# A two-helix minibinder against a TNase-like protein

The target is a TNase-like domain-containing protein from Comamonadaceae: MLRPLIFIVAVALSACGGGDGASFAPATGNTHCGVSVGTQRISGVVTSVHDGDTITVGGESIRLASIDAPELDQAYGLLSRAHLSAMVLGQTVTVAYAEKDRYDRVVGTVFKTDCAHVNQNMVWVGAAWYYEAFQCEIDIRQRQAYAAAQAQARAVQRGLWSAEALAPWVYRNGVDAKVPNSCPNGDAASL

The starting binder is: SKKEKQRKEILEAFEELKKMEDRFIEEYKKDPESETLKEFLMMAIESNAKVVEVLNKELKELE

Predicted structure:
């Protein structure tokens, strides 16, 4: 029997607001837990976890932005889902997003009530890839944080990096995704 | 069967979690005075315990 020996990095670069926040003054700006995000919010209990990058909150299907998890039938797919379930299932989260995608899905960043950054933590534990093809949808600080989380997991062969890893987009499409060299807002792309 | 395939995948996942823990422990042993590595090891231990709980529940449901 495995002994329960676990830890996770919760990277909250800024404290969630100074007060208790009981007023429900929404995070109406473009930040949440110190992270630059879209202005829309869904808060509620996670009622299901479909795979390593898809959950249900408030009756909405939520796709975790900026990451790509192994498909369920891909190596590490079951364990990727188990990691996300362990982080969020049955717990209250806040999903921050800009708009729904053309498939009527919320594509967003998921925060726990303690400001744990679920999307980034999935990369840090080696349960999902940083999806660099979409890096221009987030600011440079977030690109650097995702890239650092992935680099750390790879360096110690954590999670899906403990074996020969195949990117989920290659698994699905048979080709690599194109990563931008620069972003339209003038920021440099990730290194 | 589908159940037996899922059970096998869960058992393999336990082995992968152990490999992860062993690597964290090995890195800590190389620099045991590092507060950063100590914090990472403690956080990974807590996270893996929660994943084990999820996998044990799924395994029980396949009985």
């Amino acid at each position: 029997m495995l002994r329960p020996l676990i830890f996770i990095v919760a990277v909250a670069l800024s404290a969630c607001g100074g007060g208790d926040g009981a007023s429900f003054a929404p995070a109406t700006g473009n930040t949440h837990c110190g992270v630059s995000v879209g202005t829309q919010r869904i808060s509620g209990v996670v009622t299901s976890v479909h795979d390593g990058d898809t959950i249900t909150v408030g009756g909405e299907s939520i796709r975790l932005a900026s990451i790509d998890a192994p498909e369920l039938d891909q190596a590490y797919g079951l364990l990727s889902r188990a990691h996300l379930s362990a982080m969020v299932l049955g717990q209250t989260v806040t999903v921050a997003y800009a708009e729904k995608d053309r498939y009527d899905r919320v594509v967003g960043t998921v925060f726990k009530t303690d400001c744990a950054h679920v999307n980034q933590n999935m990369v840090w534990v080696g349960a999902a890839w940083y999806y660099e093809a979409f890096q221009c949808e987030i600011d440079i600080r977030q690109r650097q944080a995702y890239a650092a989380a992935q680099a750390q997991a790879r360096a110690v062969q954590r999670g899906l990096w403990s074996a020969e890893a195949l990117a989920p987009w290659v698994y699905r499409n048979g080709v690599d995704a194109k990563v931008p060299n620069s972003c339209p807002n003038g920021d440099a792309a990730s290194l | 069967s589908k159940k037996e395939k899922q059970r096998k995948e869960i058992l393999e996942a336990f082995e992968e979690l152990k490999k992860m823990e062993d690597r964290f422990i090995e890195e800590y042993k190389k620099d045991p005075e590092s507060e950063t590595l100590k914090e990472f090891l403690m956080m990974a231990i807590e996270s893996n315990a929660k994943v084990v709980e999820v996998l044990n529940k799924e395994l029980k449901e396949l009985e």

The site combines a helical face of the target, from Leu78 to Ala86, with Trp124 and the Val156 to Ser162 stretch, which includes a loop carrying Arg158. Binder helix 1 runs from Leu78 and Leu79 to that loop, while helix 2 covers Ala82, His83 and Trp124. The binder has 63 residues, so higher numbers belong to the target; lower ones are the binder's unless stated.

All structures and binding changes here are computed predictions, not experimental observations. Each mutant is compared with the parent sequence, meaning the best design so far.

## Around Trp124 and His83

The first mutant combines glutamine 6 to arginine, phenylalanine 24 to leucine and serine 47 to valine: predicted binding goes up, and this becomes the parent sequence. On helix 2, Ser47 only grazes His83, whereas Val47 rests against Met87, a reasonable hydrophobic pairing. On helix 1, Leu24 gives up most of the ring's contact with Arg158, and Arg6 brings a like charge near Arg81. The binder also shifts, so no single swap can take the credit.

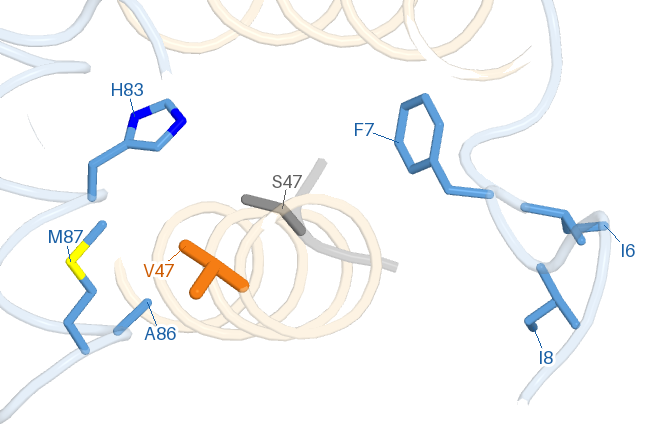
Serine 47 to valine near target His83, Ala86 and Met87, with the old side chain gray, the new one orange and target residues blue. Each close-up shows one of several predicted models, with close polar atoms joined by dashes; some don't hold up in repeat predictions, and the text doesn't count them.

Grafting phenylalanine 40 to isoleucine onto the parent sequence loosens its predicted grip. The helix 2 ring lies against Trp124, while isoleucine meets Val156 with the binder in a different pose. The aromatic contact may be steadying this parent, and Phe40 stays.

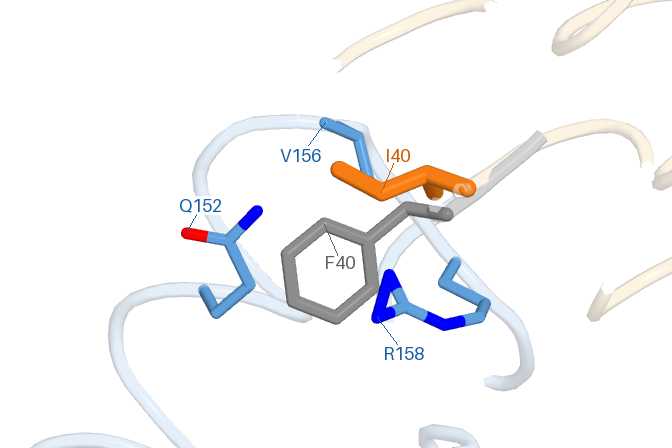
Phenylalanine 40 to isoleucine near target Gln152, Val156 and Arg158, with the old binder laid onto the new pose.

The asparagine 48 to leucine mutant is one to drop, predicted to bind far worse. Asn48, on helix 2, only brushes target Phe7 and His83, yet with leucine the binder cannot be placed reliably. Such light contacts do not explain so large a loss.

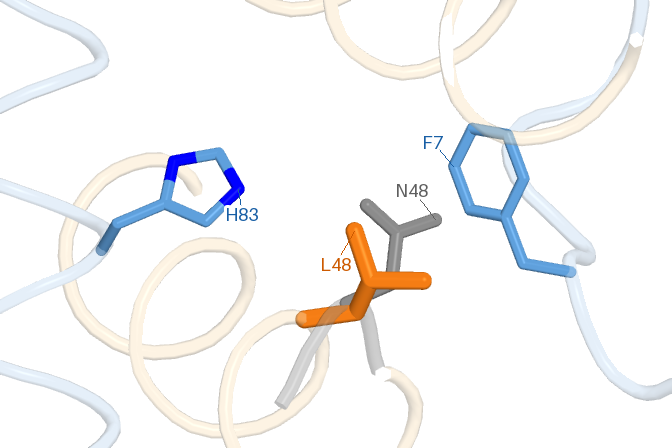
Asparagine 48 to leucine, overlaid on the parent's pose, near target Phe7 and His83.

## Helix 1 and the Arg158 loop

Glutamate 27 to isoleucine on the binder sends predicted binding sharply down. Glu27 leans on Val156 and forms a salt bridge with Arg158; the mutant has no dependable pose. Isoleucine cannot pair with arginine, which probably matters in this arrangement.

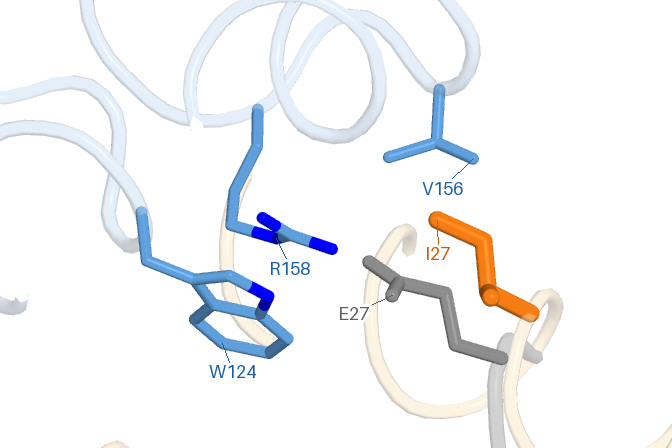
Glutamate 27 to isoleucine, overlaid on the parent's pose, near target Trp124, Val156 and Arg158.

Swapping glutamate 27 to lysine weakens the parent's modelled hold. Lysine hydrogen-bonds to Gln157, but the salt bridge goes, the binder shifts, and Glu16 loses its bond to Ser162. Both swaps at 27 suggest that Arg158 favors an acid nearby, and Glu27 is retained.

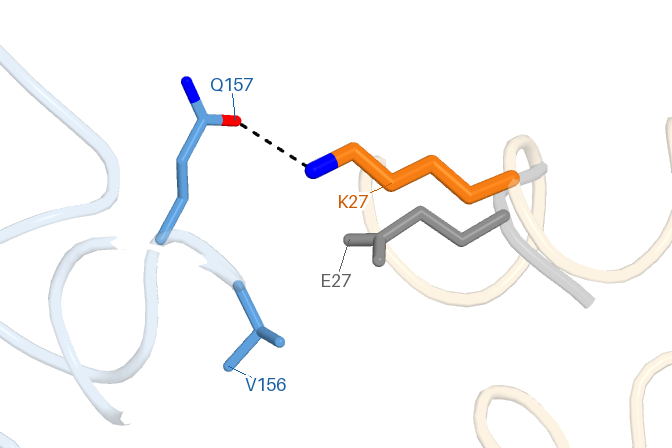
Glutamate 27 to lysine near target Val156 and Gln157, with the old binder laid onto the new pose.

The mutant with glutamate 15 to tryptophan, arginine 23 to tyrosine and glutamate 27 to leucine is discarded, with far worse computed binding. No convincing pose emerges. Glu15 has no stable contact to lose, but Arg23 bonds to the Val156 backbone and Glu27 pairs with Arg158. Removing either could contribute, though their effects cannot be separated.

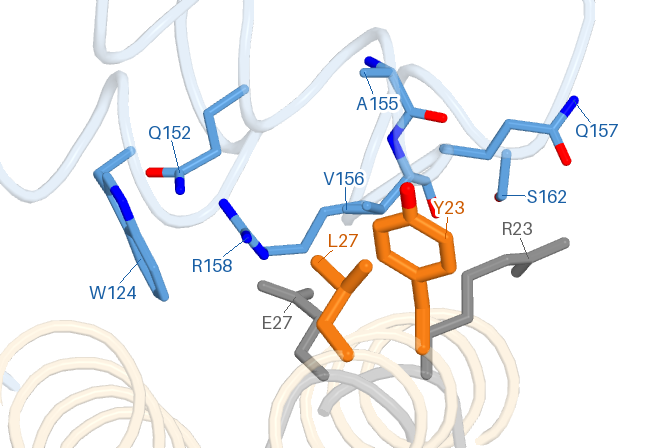
Arginine 23 to tyrosine and glutamate 27 to leucine, overlaid on the parent's pose, near target Val156, Gln157 and Arg158.

With methionine 20 to glutamate, predicted binding rises, and the swap is carried forward. Methionine lies against Val125 and Arg158; glutamate instead hydrogen-bonds to the Gly159 backbone, and loop amides are good partners for a carboxylate. The binder shifts, bringing Glu16 against Tyr76 and both Leu24 and Phe40 against Val156. Glu27 loses its salt bridge, so that pairing appears dispensable in the new pose.

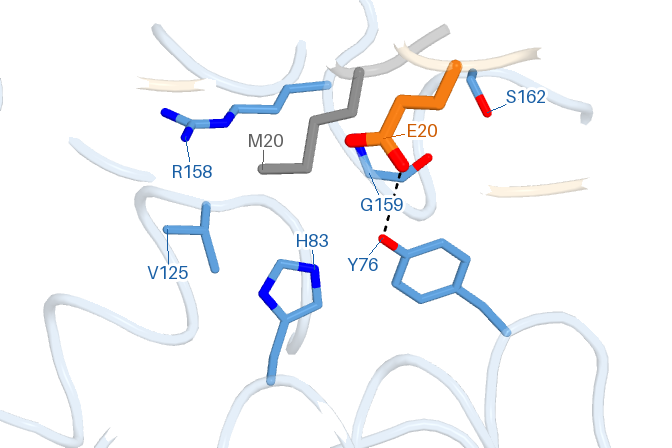
Methionine 20 to glutamate near target Tyr76, Val125, Arg158 and Gly159.

## The start of helix 2

Putting leucine 37 to phenylalanine into this parent sequence loosens its expected grip. Either side chain only skims Val156, and the mutant loses the packing between Leu24 and that valine. The ring may disturb a neighboring contact while adding none of its own.

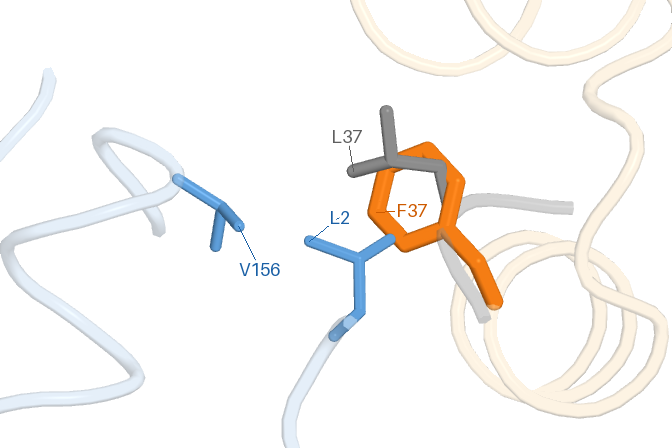
Leucine 37 to phenylalanine near target Leu2 and Val156.

The glutamate 39 to leucine mutant brings no real gain or loss in predicted binding. Glutamate grazes target Leu5, while leucine settles against target Ile6, and Arg23 gains a hydrogen bond to Gln157. These additions seem to count for little, and the parent sequence stands.

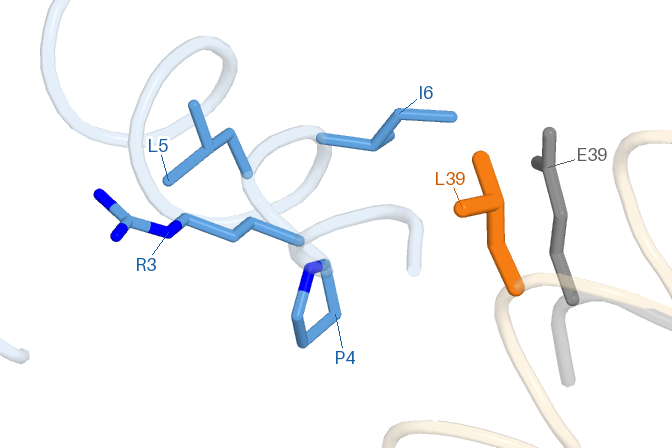
Glutamate 39 to leucine near target Arg3, Pro4, Leu5 and Ile6.

## From Gly159 across to His83

Glutamate 20 to glutamine takes computed binding a long way down. The amide keeps the Gly159 backbone bond and adds one to Tyr76, although Leu24 comes off Val156. Since the two side chains are nearly the same shape, the likely difference is charge, perhaps attraction to nearby Arg158.

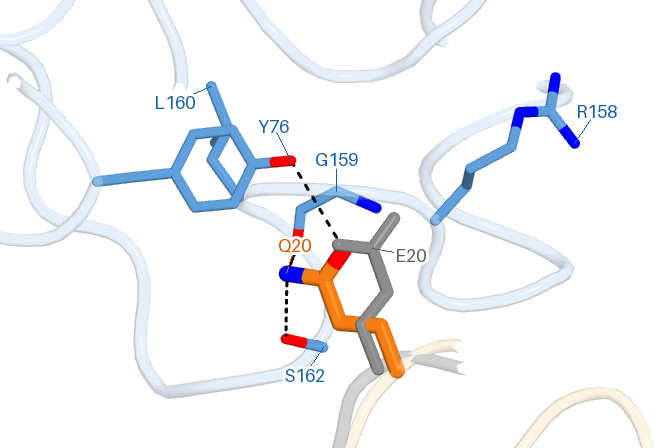
Glutamate 20 to glutamine near target Tyr76, Arg158 and Gly159.

Grafting alanine 13 to serine, arginine 23 to asparagine and alanine 44 to tryptophan onto the parent greatly weakens its predicted hold. Ser13 keeps alanine's contact with Leu79, and Trp44 presses on Arg158, which alanine hardly reaches. The shorter Asn23, however, loses arginine's packing against Gln157 and its bond to the Ser162 backbone, and the pose shifts. Lost reach, added bulk or a hydroxyl beside leucine could each be responsible.

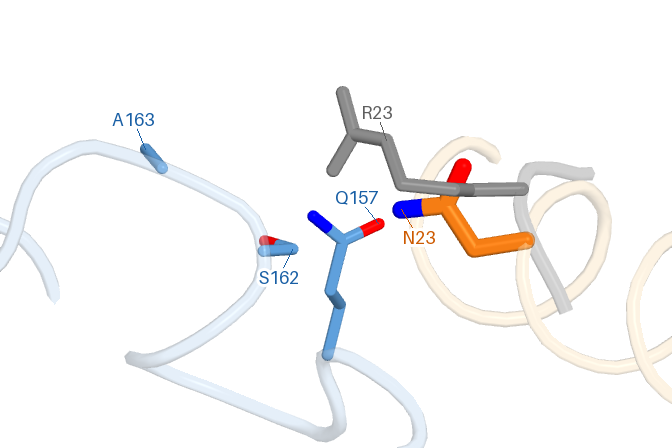
Arginine 23 to asparagine near target Gln157, Ser162 and Ala163.

The valine 47 to asparagine mutant is set aside, as it is predicted to bind worse. Valine now sits lightly against His83, Val125 and Arg158. Asparagine makes a hydrogen bond to His83, but Glu20 loses its bond to Gly159, and the new contact may not repay the cost of stripping water from an amide.

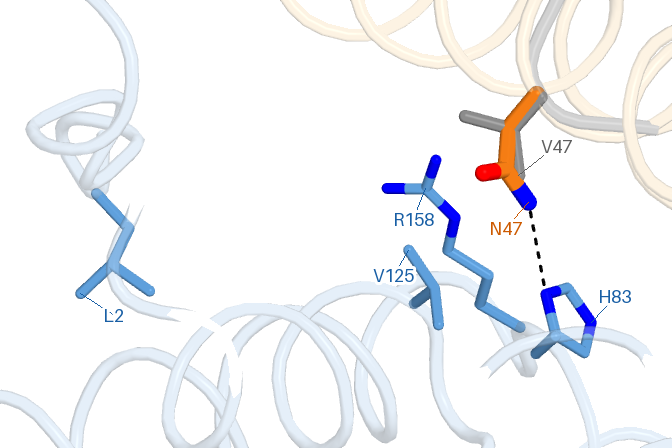
Valine 47 to asparagine near target His83, Val125 and Arg158.

## Both helices around Val156 and Arg158

Phenylalanine 40 to isoleucine, now on the Glu20 parent, moves predicted binding up and is kept. The ring contacts Trp124, Gln152, Val156 and Arg158; isoleucine concentrates on Val156, while Glu20 gains packing against Tyr76. This same swap was unfavorable earlier. Plausibly, the shift that came with Glu20 has already brought position 40 to Val156, where a compact branched side chain fits.

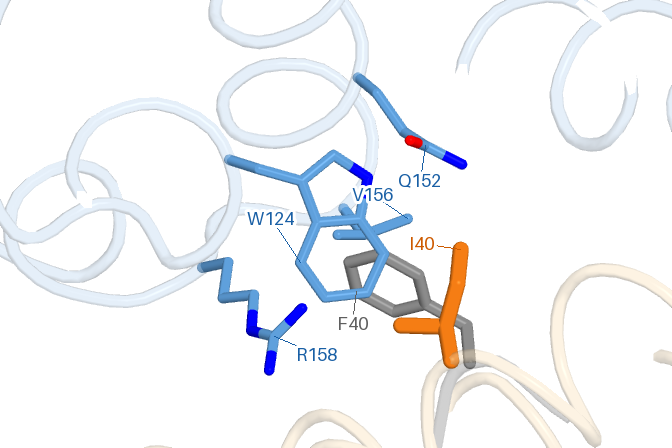
Phenylalanine 40 to isoleucine near target Trp124, Gln152, Val156 and Arg158.

Adding methionine 43 to aspartate tightens the modelled grip, giving a new parent sequence. This helix 2 position trades packing against Trp124 for a salt bridge with Arg158. That arginine lost Glu27 as a partner earlier, and supplying an acid from the other helix probably explains the gain.

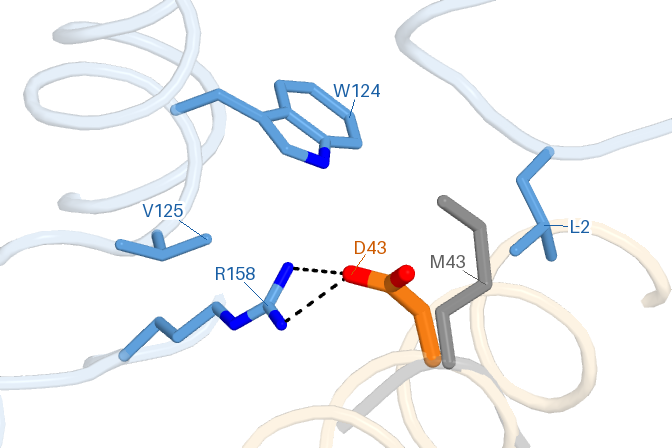
Methionine 43 to aspartate near target Trp124, Val125 and Arg158.

The mutant with arginine 6 to leucine, aspartate 43 to asparagine and valine 47 to serine comes out about even in predicted binding and is not adopted. Leu6 removes the like charge near Arg81 and brushes Leu78, while Ser47 keeps valine's light contacts. Asn43 meets Trp124 and hydrogen-bonds to Arg158, whose salt bridge passes to Glu20 as the binder shifts. Gains and losses may be cancelling.

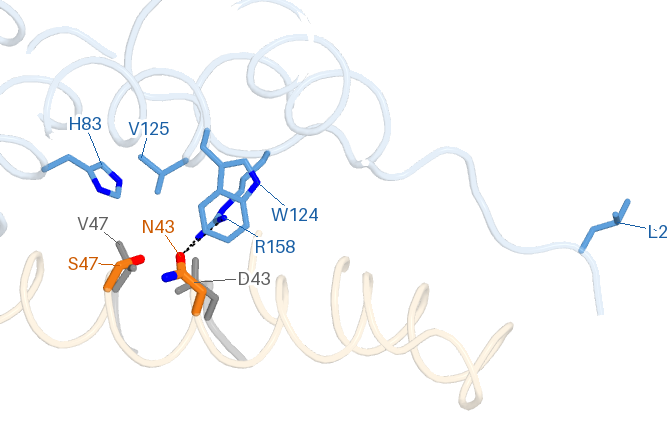
Aspartate 43 to asparagine and valine 47 to serine near target His83, Trp124 and Arg158.

With glutamate 20 to tryptophan, expected binding falls steeply. In this parent, Glu20 hydrogen-bonds to Tyr76 and nestles against it and Gly159. The indole makes only glancing contact with Gly159 and Ser162, and Leu24 leaves Val156. A bulky, uncharged ring seems poorly suited to this polar spot.

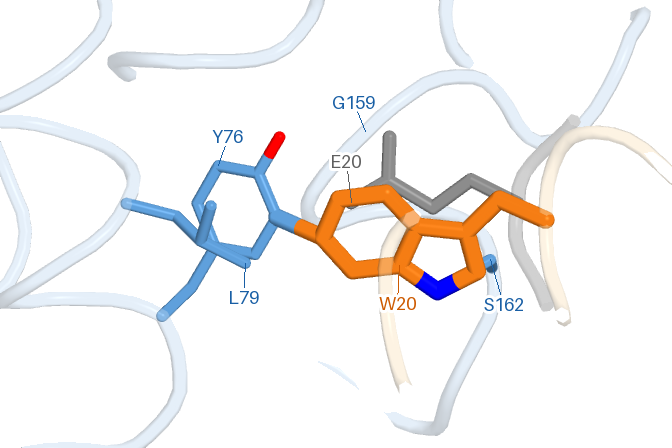
Glutamate 20 to tryptophan near target Tyr76, Gly159 and Ser162.

Grafting glutamate 20 to glutamine, leucine 24 to phenylalanine and aspartate 43 to glutamate onto the parent loosens its predicted grip. Gln20 bonds to the Gly159 backbone and Ser162 instead of Tyr76, and Phe24 stays on Val156. Glu43 keeps the salt bridge and adds a bond to Trp124, while Ile40 loses Gln152. Given the earlier glutamine mutant, the missing charge at 20 is the main suspect, though it is not isolated here.

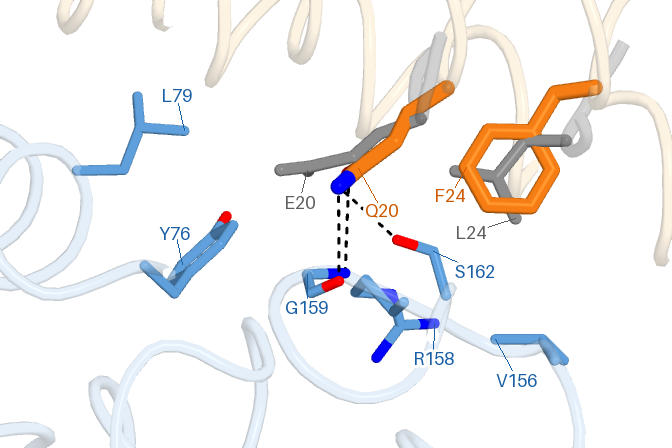
Glutamate 20 to glutamine and leucine 24 to phenylalanine near target Tyr76, Val156, Gly159 and Ser162.

## The whole interface

The best design carries Arg6, Glu20, Leu24, Ile40, Asp43 and Val47. It is predicted to bind far better than the starting binder, with a confidently modelled interface.

Its sequence is: SKKEKRRKEILEAFEELKKEEDRLIEEYKKDPESETLKEILMDAIEVNAKVVEVLNKELKELE

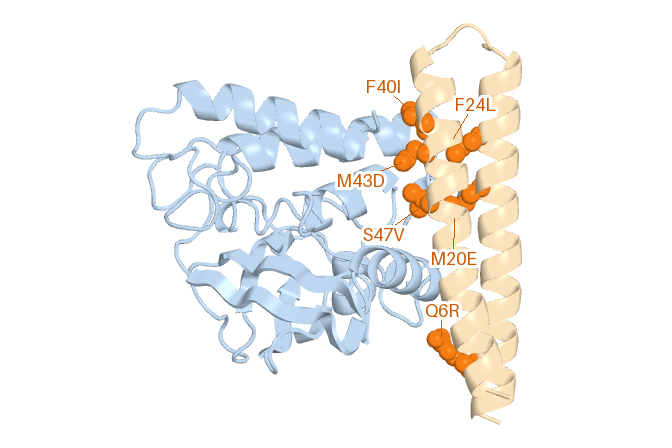
The final complex, with the target pale blue, the binder pale orange and side chains that differ from the start as orange spheres.

The predictions favor acids around the target's Arg158 loop: glutamate at binder position 20, against Tyr76 and Gly159, and aspartate at 43, paired with Arg158. Beside them, the long Arg23 reaches Gln157, and aliphatic Leu24 and Ile40 cover Val156, although isoleucine helps only in the Glu20 background.

On the target's helical face, nonpolar Ala13 and Leu17 meet Leu79, and Val51, Val54 and Leu55 surround Ala82. Glu16 bonds to Ser162 and Glu58 pairs with Arg81. None of these positions is tested alone, so their value is inferred from the structure.

The predictions argue against a neutral or bulky residue at 20, phenylalanine at 37, asparagine at 47 and leucine at 48, and against removing Glu27 while it partners Arg158. An extra hydrogen bond is no guarantee of stronger predicted binding here; well-placed negative charge and intact packing around Val156 are the better guides.